Designing a minibinder against a ribosomal L7/L12 domain protein

The target is the ribosomal protein L7/L12 C-terminal domain-containing protein from Auraticoccus, possibly just one domain of it: MAFLDWADRREVERLRSRVNQLEAVVQELCRRAELDPGPLLQQGPVVSERVRRLAADGRRIEAIKTYRQETSAGLAEAKDVVDRL

The starting binder is: SRKAELLSDALEYILEFLEKNNSKVVQLIWDEIADLYSDVLENGASEEAQKKIRDFYENMPFDAYIEQYKKEGDDELAKFIKEVQRLMKKVVNI

Predicted starting complex, target first:
Amino acid sequence: MAFLDWADRREVERLRSRVNQLEAVVQELCRRAELDPGPLLQQGPVVSERVRRLAADGRRIEAIKTYRQETSAGLAEAKDVVDRL
Amino acid sequence: SRKAELLSDALEYILEFLEKNNSKVVQLIWDEIADLYSDVLENGASEEAQKKIRDFYENMPFDAYIEQYKKEGDDELAKFIKEVQRLMKKVVNI
Repeated sequence: MAFLDWADRREVERLRSRVNQLEAVVQELCRRAELDPGPLLQQGPVVSERVRRLAADGRRIEAIKTYRQETSAGLAEAKDVVDRL
Repeated sequence: SRKAELLSDALEYILEFLEKNNSKVVQLIWDEIADLYSDVLENGASEEAQKKIRDFYENMPFDAYIEQYKKEGDDELAKFIKEVQRLMKKVVNI
């Protein structure tokens, strides 16, 4: 168990490092394009019109399922996103 | 349909339990039942959809999971699996 935890933590650190690198590239590209990166970087996964429509129609389960399919989000995240719509 | 309503009830129960336990087994069970629900919504309670529901109920090793989680001292998760079993039995029998 402990060595599996180590490997998972190492992967998270590697992924975090790659995200930081990508955000730096986005910042530089936005600077060169004279765009404000703040709103773009602060966005979570986009909630599609289909998910919004399902939620508005009271089709909560289908909205959660669709959001998970579109974003690969975990169930808890998908439930929270849909419930806040 | 009555099967769709009961499947929806089971999915909602799992979402409520998720606030206590977001482990992989809870998410997997939700995904499996959500697929059954979507099939019933899209195609109705056809013979094929009913077979998939029965196959899930018969092939999911509920008793083995219940006993394993009791051994691990996770009584709450064991009770969760037992309640999912009860709910799915209702779906099969309706």

All structures here are computed, and every effect on binding is a prediction drawn from them rather than a measurement.

After L11H/A34F, how well does the binder bind? Probably less well than the starting design. Its Leu11, in helix 1, rests against target Ile61, and its Ala34, in helix 2, against target Lys65. The variant cannot be placed reliably on the target. A polar histidine may suit Ile61 poorly, or phenylalanine may be too bulky.

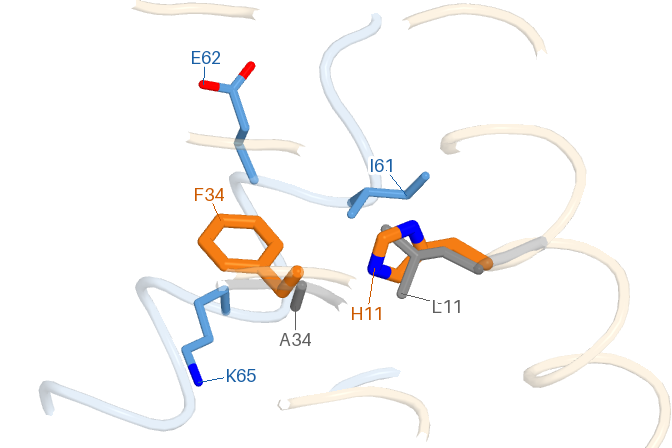
L11H/A34F near target Ile61, Glu62 and Lys65, with old side chains gray, new ones orange and target residues blue. Dashes in these pictures mark polar contacts in a single prediction; the text goes by what most predictions agree on, which may be fewer bonds.

Is E19I/A34Q predicted to bind less well than the parent sequence, meaning the best design so far? Yes, less well. Isoleucine cannot form the salt bridge from binder Glu19, in helix 1, to target Lys79, and glutamine needs more room than Ala34. No convincing complex emerges, and either substitution could be responsible.

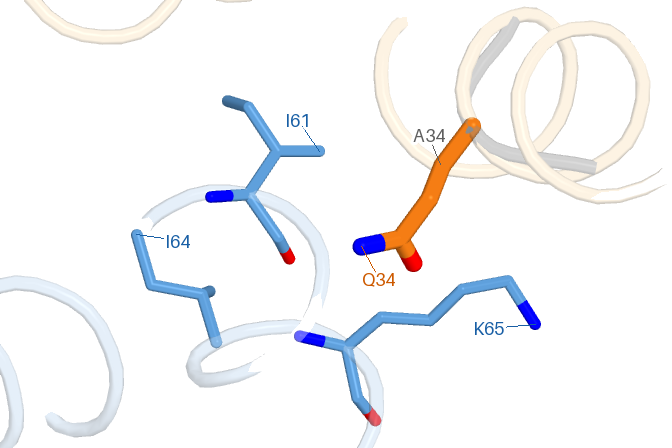
A34Q overlaid on the parent's pose, beside target Ile61, Ile64 and Lys65.

If the binder carried L15V/Q27K, would binding get stronger? No, it is expected to weaken. Binder Leu15, in helix 1, nestles against target Ile64, Leu75 and Lys79, while Gln27, in helix 2, hydrogen-bonds to the Leu75 backbone. The variant's placement is uncertain. Valine may fall short, and lysine brings positive charge to an already basic surface.

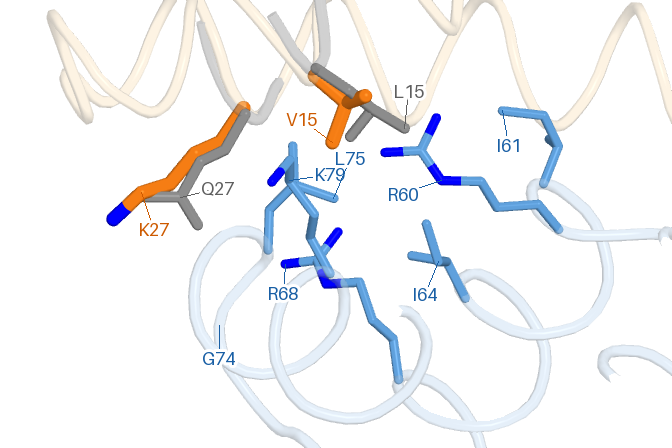
L15V/Q27K overlaid on the parent's pose, with target Ile64, Arg68, Leu75 and Lys79.

Does E12W bind better or worse than the parent sequence? Worse, the prediction says, with no dependable binding position. Binder Glu12, in helix 1, forms a salt bridge with target Arg60 and touches Ile61. Tryptophan is bulky and uncharged, so losing that pairing is a plausible cause.

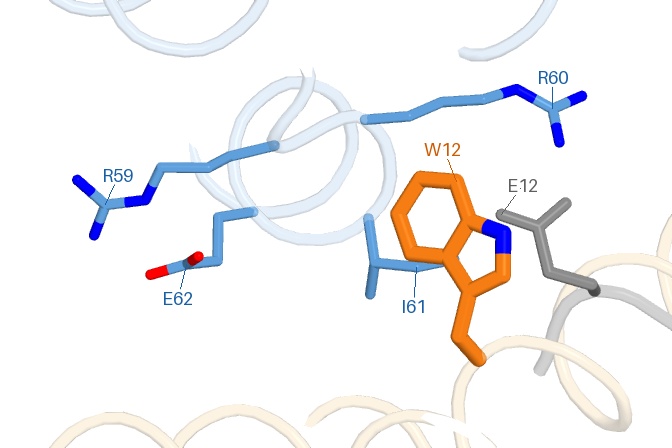
E12W overlaid on the parent's pose, near target Arg60 and Ile61.

How does the binder fare after Q27N/E32S? It probably binds far better, and this becomes the parent sequence. Binder Asn27 keeps glutamine's contact with target Leu75 and the hydrogen bond to its backbone. Position 32, also in helix 2, has no lasting target contact before or after. The shorter amide may fit more neatly, but these contacts neither explain the gain nor show which substitution supplies it.

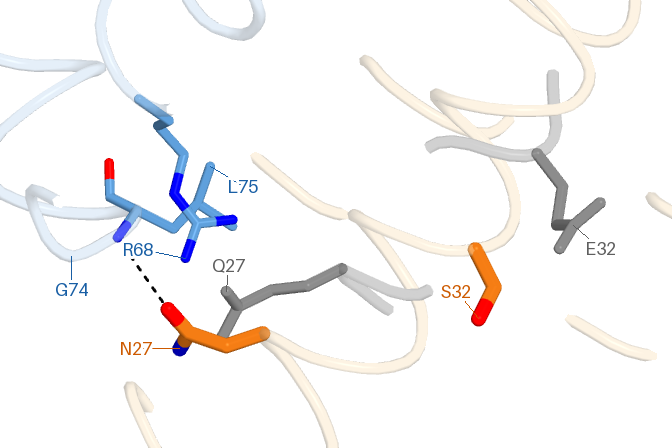
Q27N/E32S with target Arg68, Gly74 and Leu75.

Is E12S/A34Q expected to bind less well than this new parent sequence? Yes, far less well. Serine gives up the binder's salt bridge to target Arg60, and glutamine may crowd the place where Ala34 meets target Lys65. The model finds no arrangement it can trust.

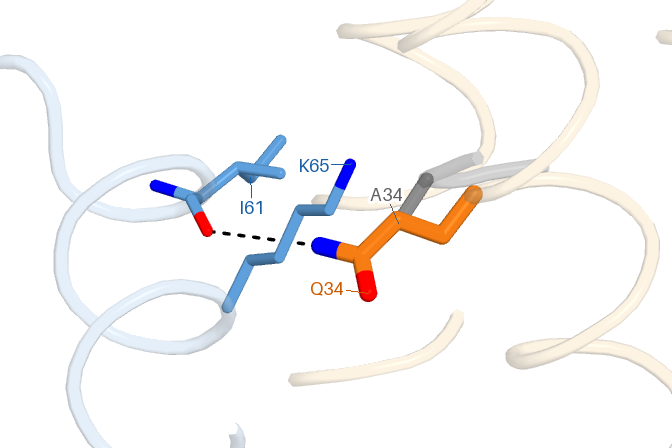
A34Q beside target Ile61 and Lys65.

Would D31A/Y37T strengthen binding? No, predicted binding falls sharply, and the pose becomes unclear. Both substitutions shorten side chains in binder helix 2. Alanine cannot replace the salt bridge from Asp31 to target Arg68, and threonine offers target Ile61 much less surface than the Tyr37 ring.

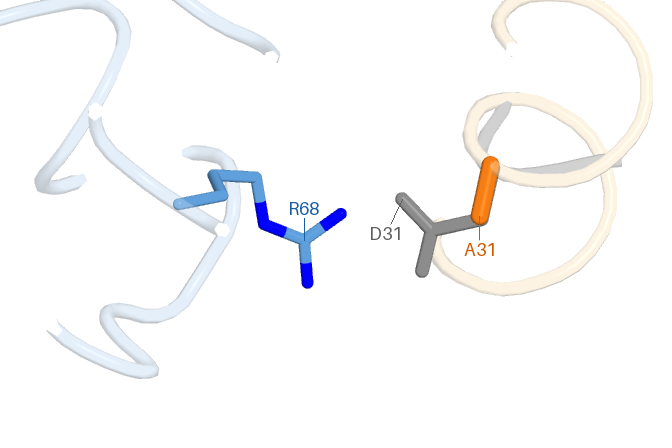
D31A overlaid on the parent's pose, facing target Arg68.

Is E12L a better or worse choice than the parent sequence? Far worse in predicted binding, with no reliable placement. Leucine is close to glutamate in size but cannot pair with target Arg60. Together with the tryptophan result, this suggests that charge or polarity matters at binder position 12.

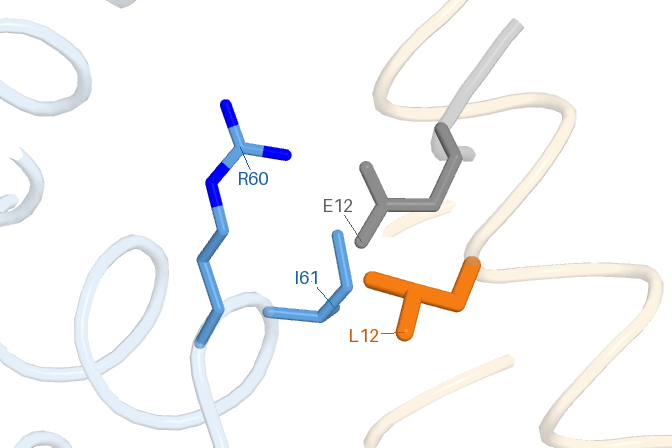
E12L overlaid on the parent's pose, near target Arg60 and Ile61.

With N27Y/A34P, how well does the binder hold on? Probably far less well, and no clear complex forms in the model. A large ring replaces the small binder amide that bonds to the target's Leu75 backbone. Proline, replacing the alanine against target Lys65, may also distort helix 2.

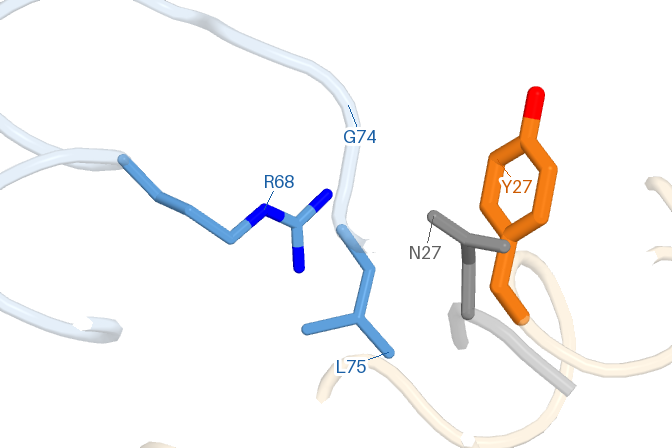
N27Y overlaid on the parent's pose, with target Arg68, Gly74 and Leu75.

Does N22D bind less well than the parent sequence? No, it is predicted to bind better, and the substitution is kept. Binder Asn22, in the loop between helices 1 and 2, only grazes target Ala76, whereas Asp22 settles against it. The shapes are nearly identical, so the added negative charge may be what suits this basic target surface.

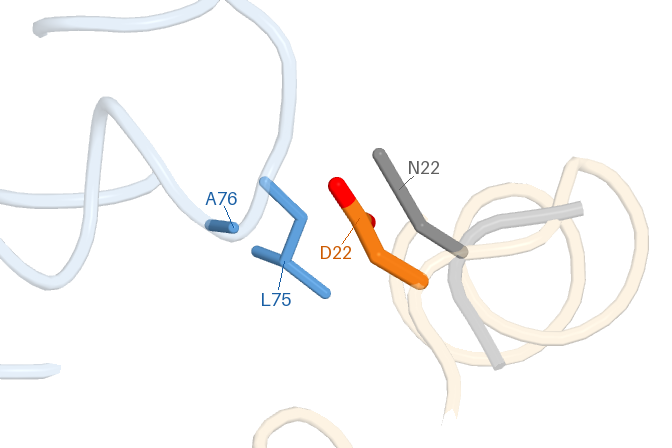
N22D beside target Leu75 and Ala76.

If the binder took on A4I/L15E, would it bind more tightly? No, it is expected to bind far more weakly, without a settled pose. Binder Ala4, early in helix 1, makes no regular target contact. Leu15 is the likelier loss, since glutamate would put a charge against the hydrophobic target residues Ile64 and Leu75, though this step does not test it alone.

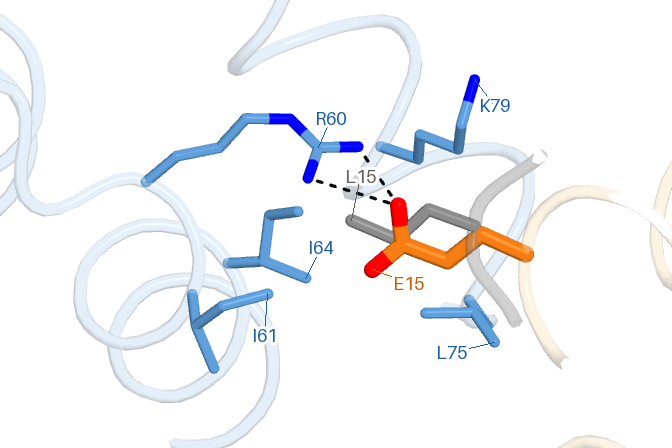
L15E among target residues including Ile64, Leu75 and Lys79.

How does the L18T/K24E variant compare with the parent sequence? It is predicted to bind better, and both substitutions are carried forward. In binder helix 1, Leu18 touches target Leu75, while the smaller Thr18 meets both Leu75 and Ala76. Position 24, in helix 2, makes no steady contact either way. Binder Asp22 gains a hydrogen bond to the Ala76 backbone and Glu19 restores its lapsed salt bridge to target Lys79, while Ser38 leaves target Lys65. A closer fit, a more negative binder or both could account for the gain.

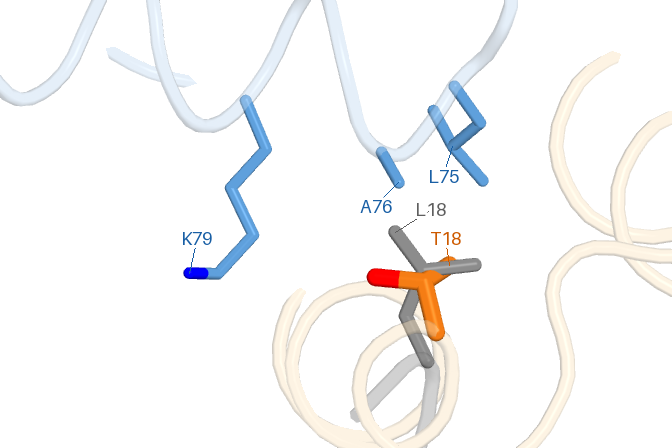
L18T with target Leu75, Ala76 and Lys79.

How well does the binder bind after L11A/A34Q? Probably far less well. Binder Ala11 still touches target Ile61, and Gln34 adds a hydrogen bond to target Lys65, as does Ser38. However, the binder shifts, and its Asp35 loses a salt bridge to Lys65. New hydrogen bonds apparently need not make up for a disturbed fit.

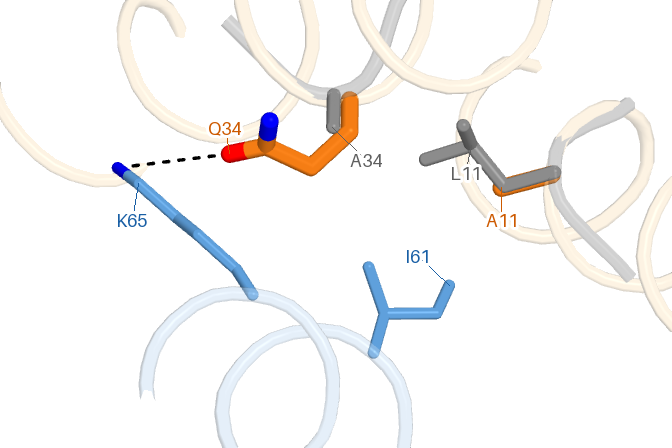
L11A/A34Q beside target Ile61 and Lys65.

Is E19K/V26Y predicted to bind less well than the parent sequence? Yes, it is. Binder Glu19 pairs with target Lys79, whereas Lys19 carries the same charge as that partner and has no lasting contact. In helix 2, Tyr26 only brushes target Leu75, as valine does. The charge reversal is the likelier cause.

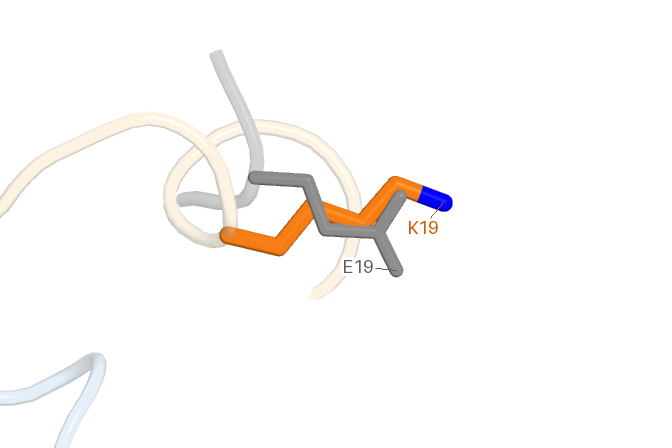
E19K with the parent overlaid on the new pose and no target residue near enough to draw.

Would binding get stronger with W30L/Y37S? No, it is expected to weaken greatly, leaving no credible pose. Binder Trp30, in helix 2, spans target Ile61, Ile64, Lys65 and Leu75, and Tyr37 also covers Ile61. Removing both aromatic side chains probably strips away much of the hydrophobic contact.

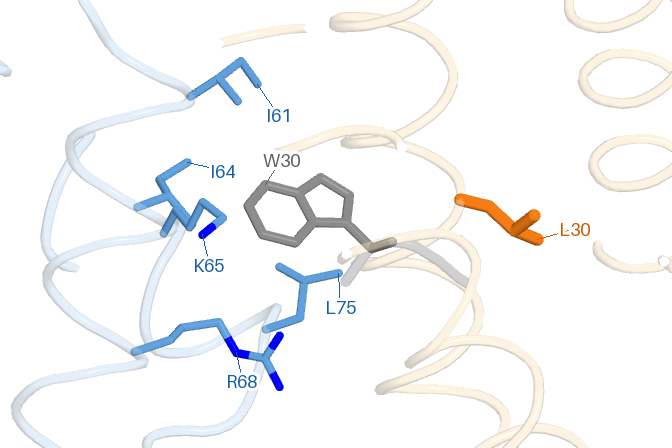
W30L overlaid on the parent's pose, with target Ile61, Ile64, Lys65, Arg68 and Leu75.

Is L11F/L15H better or worse than the parent sequence? Its predicted binding is far worse, and its position on the target is unresolved. Rigid rings replace two binder leucines that fit against target Ile61, Ile64 and Leu75. Their shape, or histidine's polarity, may suit this patch poorly.

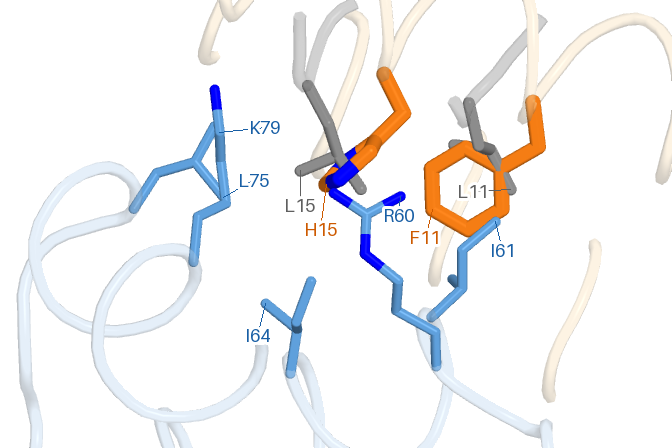
L11F/L15H near target residues including Ile61, Ile64 and Leu75.

After L11F/E12Q, how strong is binding? Probably far weaker. Binder Phe11 still meets target Ile61, and Gln12 skims target Arg60, which Glu12 itself only grazes in this parent. The binder moves, with its Thr18 losing target Ala76 and its Trp30 losing target Lys65. The larger ring may push it out of place, though the lost charge could also matter.

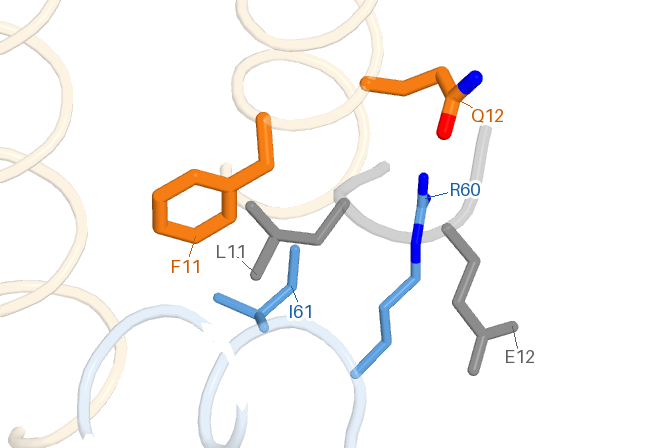
L11F/E12Q beside target Arg60 and Ile61.

Is T18Y expected to bind less well than the parent sequence? Yes, far less well. Tyrosine keeps threonine's contacts with target Leu75 and Ala76, and binder Glu19 and Ser38 pick up contacts with target Lys79 and Lys65, respectively. But binder Asp22 loses Ala76 entirely, and Asn27 loses its bond to the Leu75 backbone. The ring seems to hold these neighbors away from the target.

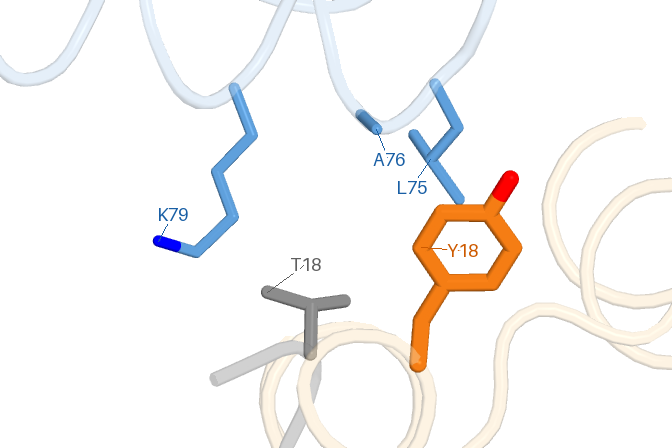
T18Y with target Leu75, Ala76 and Lys79.

If the binder carried D22E/L41F, would binding improve? No, it is predicted to weaken. Binder Glu22 touches target Ala76 but lacks aspartate's backbone hydrogen bond, while Phe41, in helix 2, lies against target Glu62 as leucine does. Binder Glu19 gains contact with target Lys79, but Asn27 loses its hydrogen bonds to target Arg68 and the Leu75 backbone. Either larger side chain could be upsetting the fit.

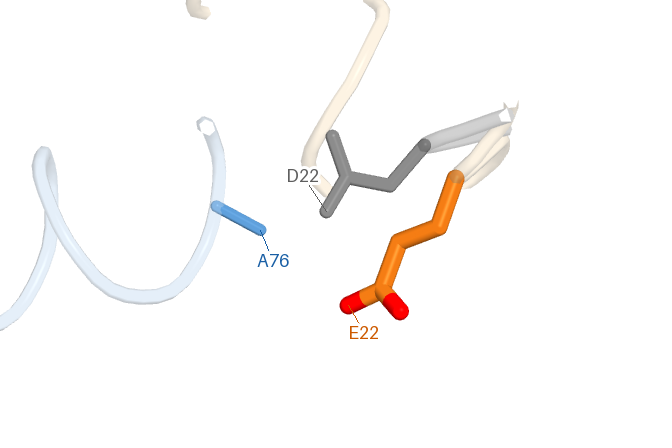
D22E beside target Ala76, with the parent overlaid on the new pose.

The best design overall carries L18T/N22D/K24E/Q27N/E32S and is predicted to bind far better than the start, with a confidently modeled interface: SRKAELLSDALEYILEFTEKNDSEVVNLIWDSIADLYSDVLENGASEEAQKKIRDFYENMPFDAYIEQYKKEGDDELAKFIKEVQRLMKKVVNI

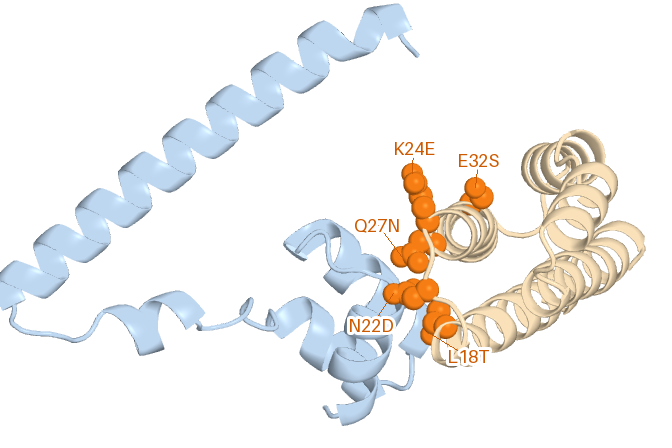
The final complex, with the target pale blue, the binder pale orange and the substituted side chains as orange spheres.

What does this target want from a binder? The predictions favor covering its Ile61, Ile64 and Leu75 with the binder's Leu11, Leu15, Trp30 and Tyr37, with a small Ala34 against target Lys65 and Leu41 beside target Glu62. Around that patch, they favor acidic binder residues: Glu19 for target Lys79, Asp31 for Arg68 and Asp35 for Lys65. Glu12 is also worth keeping, although its bridge to target Arg60 does not persist. Near target Leu75 and Ala76, they favor short polar side chains: binder Thr18, with Asp22 and Asn27 bonding to the target backbone.

The predictions argue against a bulky ring at binder position 18 and hydrophobic replacements at 12. With less certainty, because these substitutions come in pairs, they also discourage enlarging positions 22, 27 or 34, removing or reversing the paired acidic charges, and reshaping the central leucines and aromatics.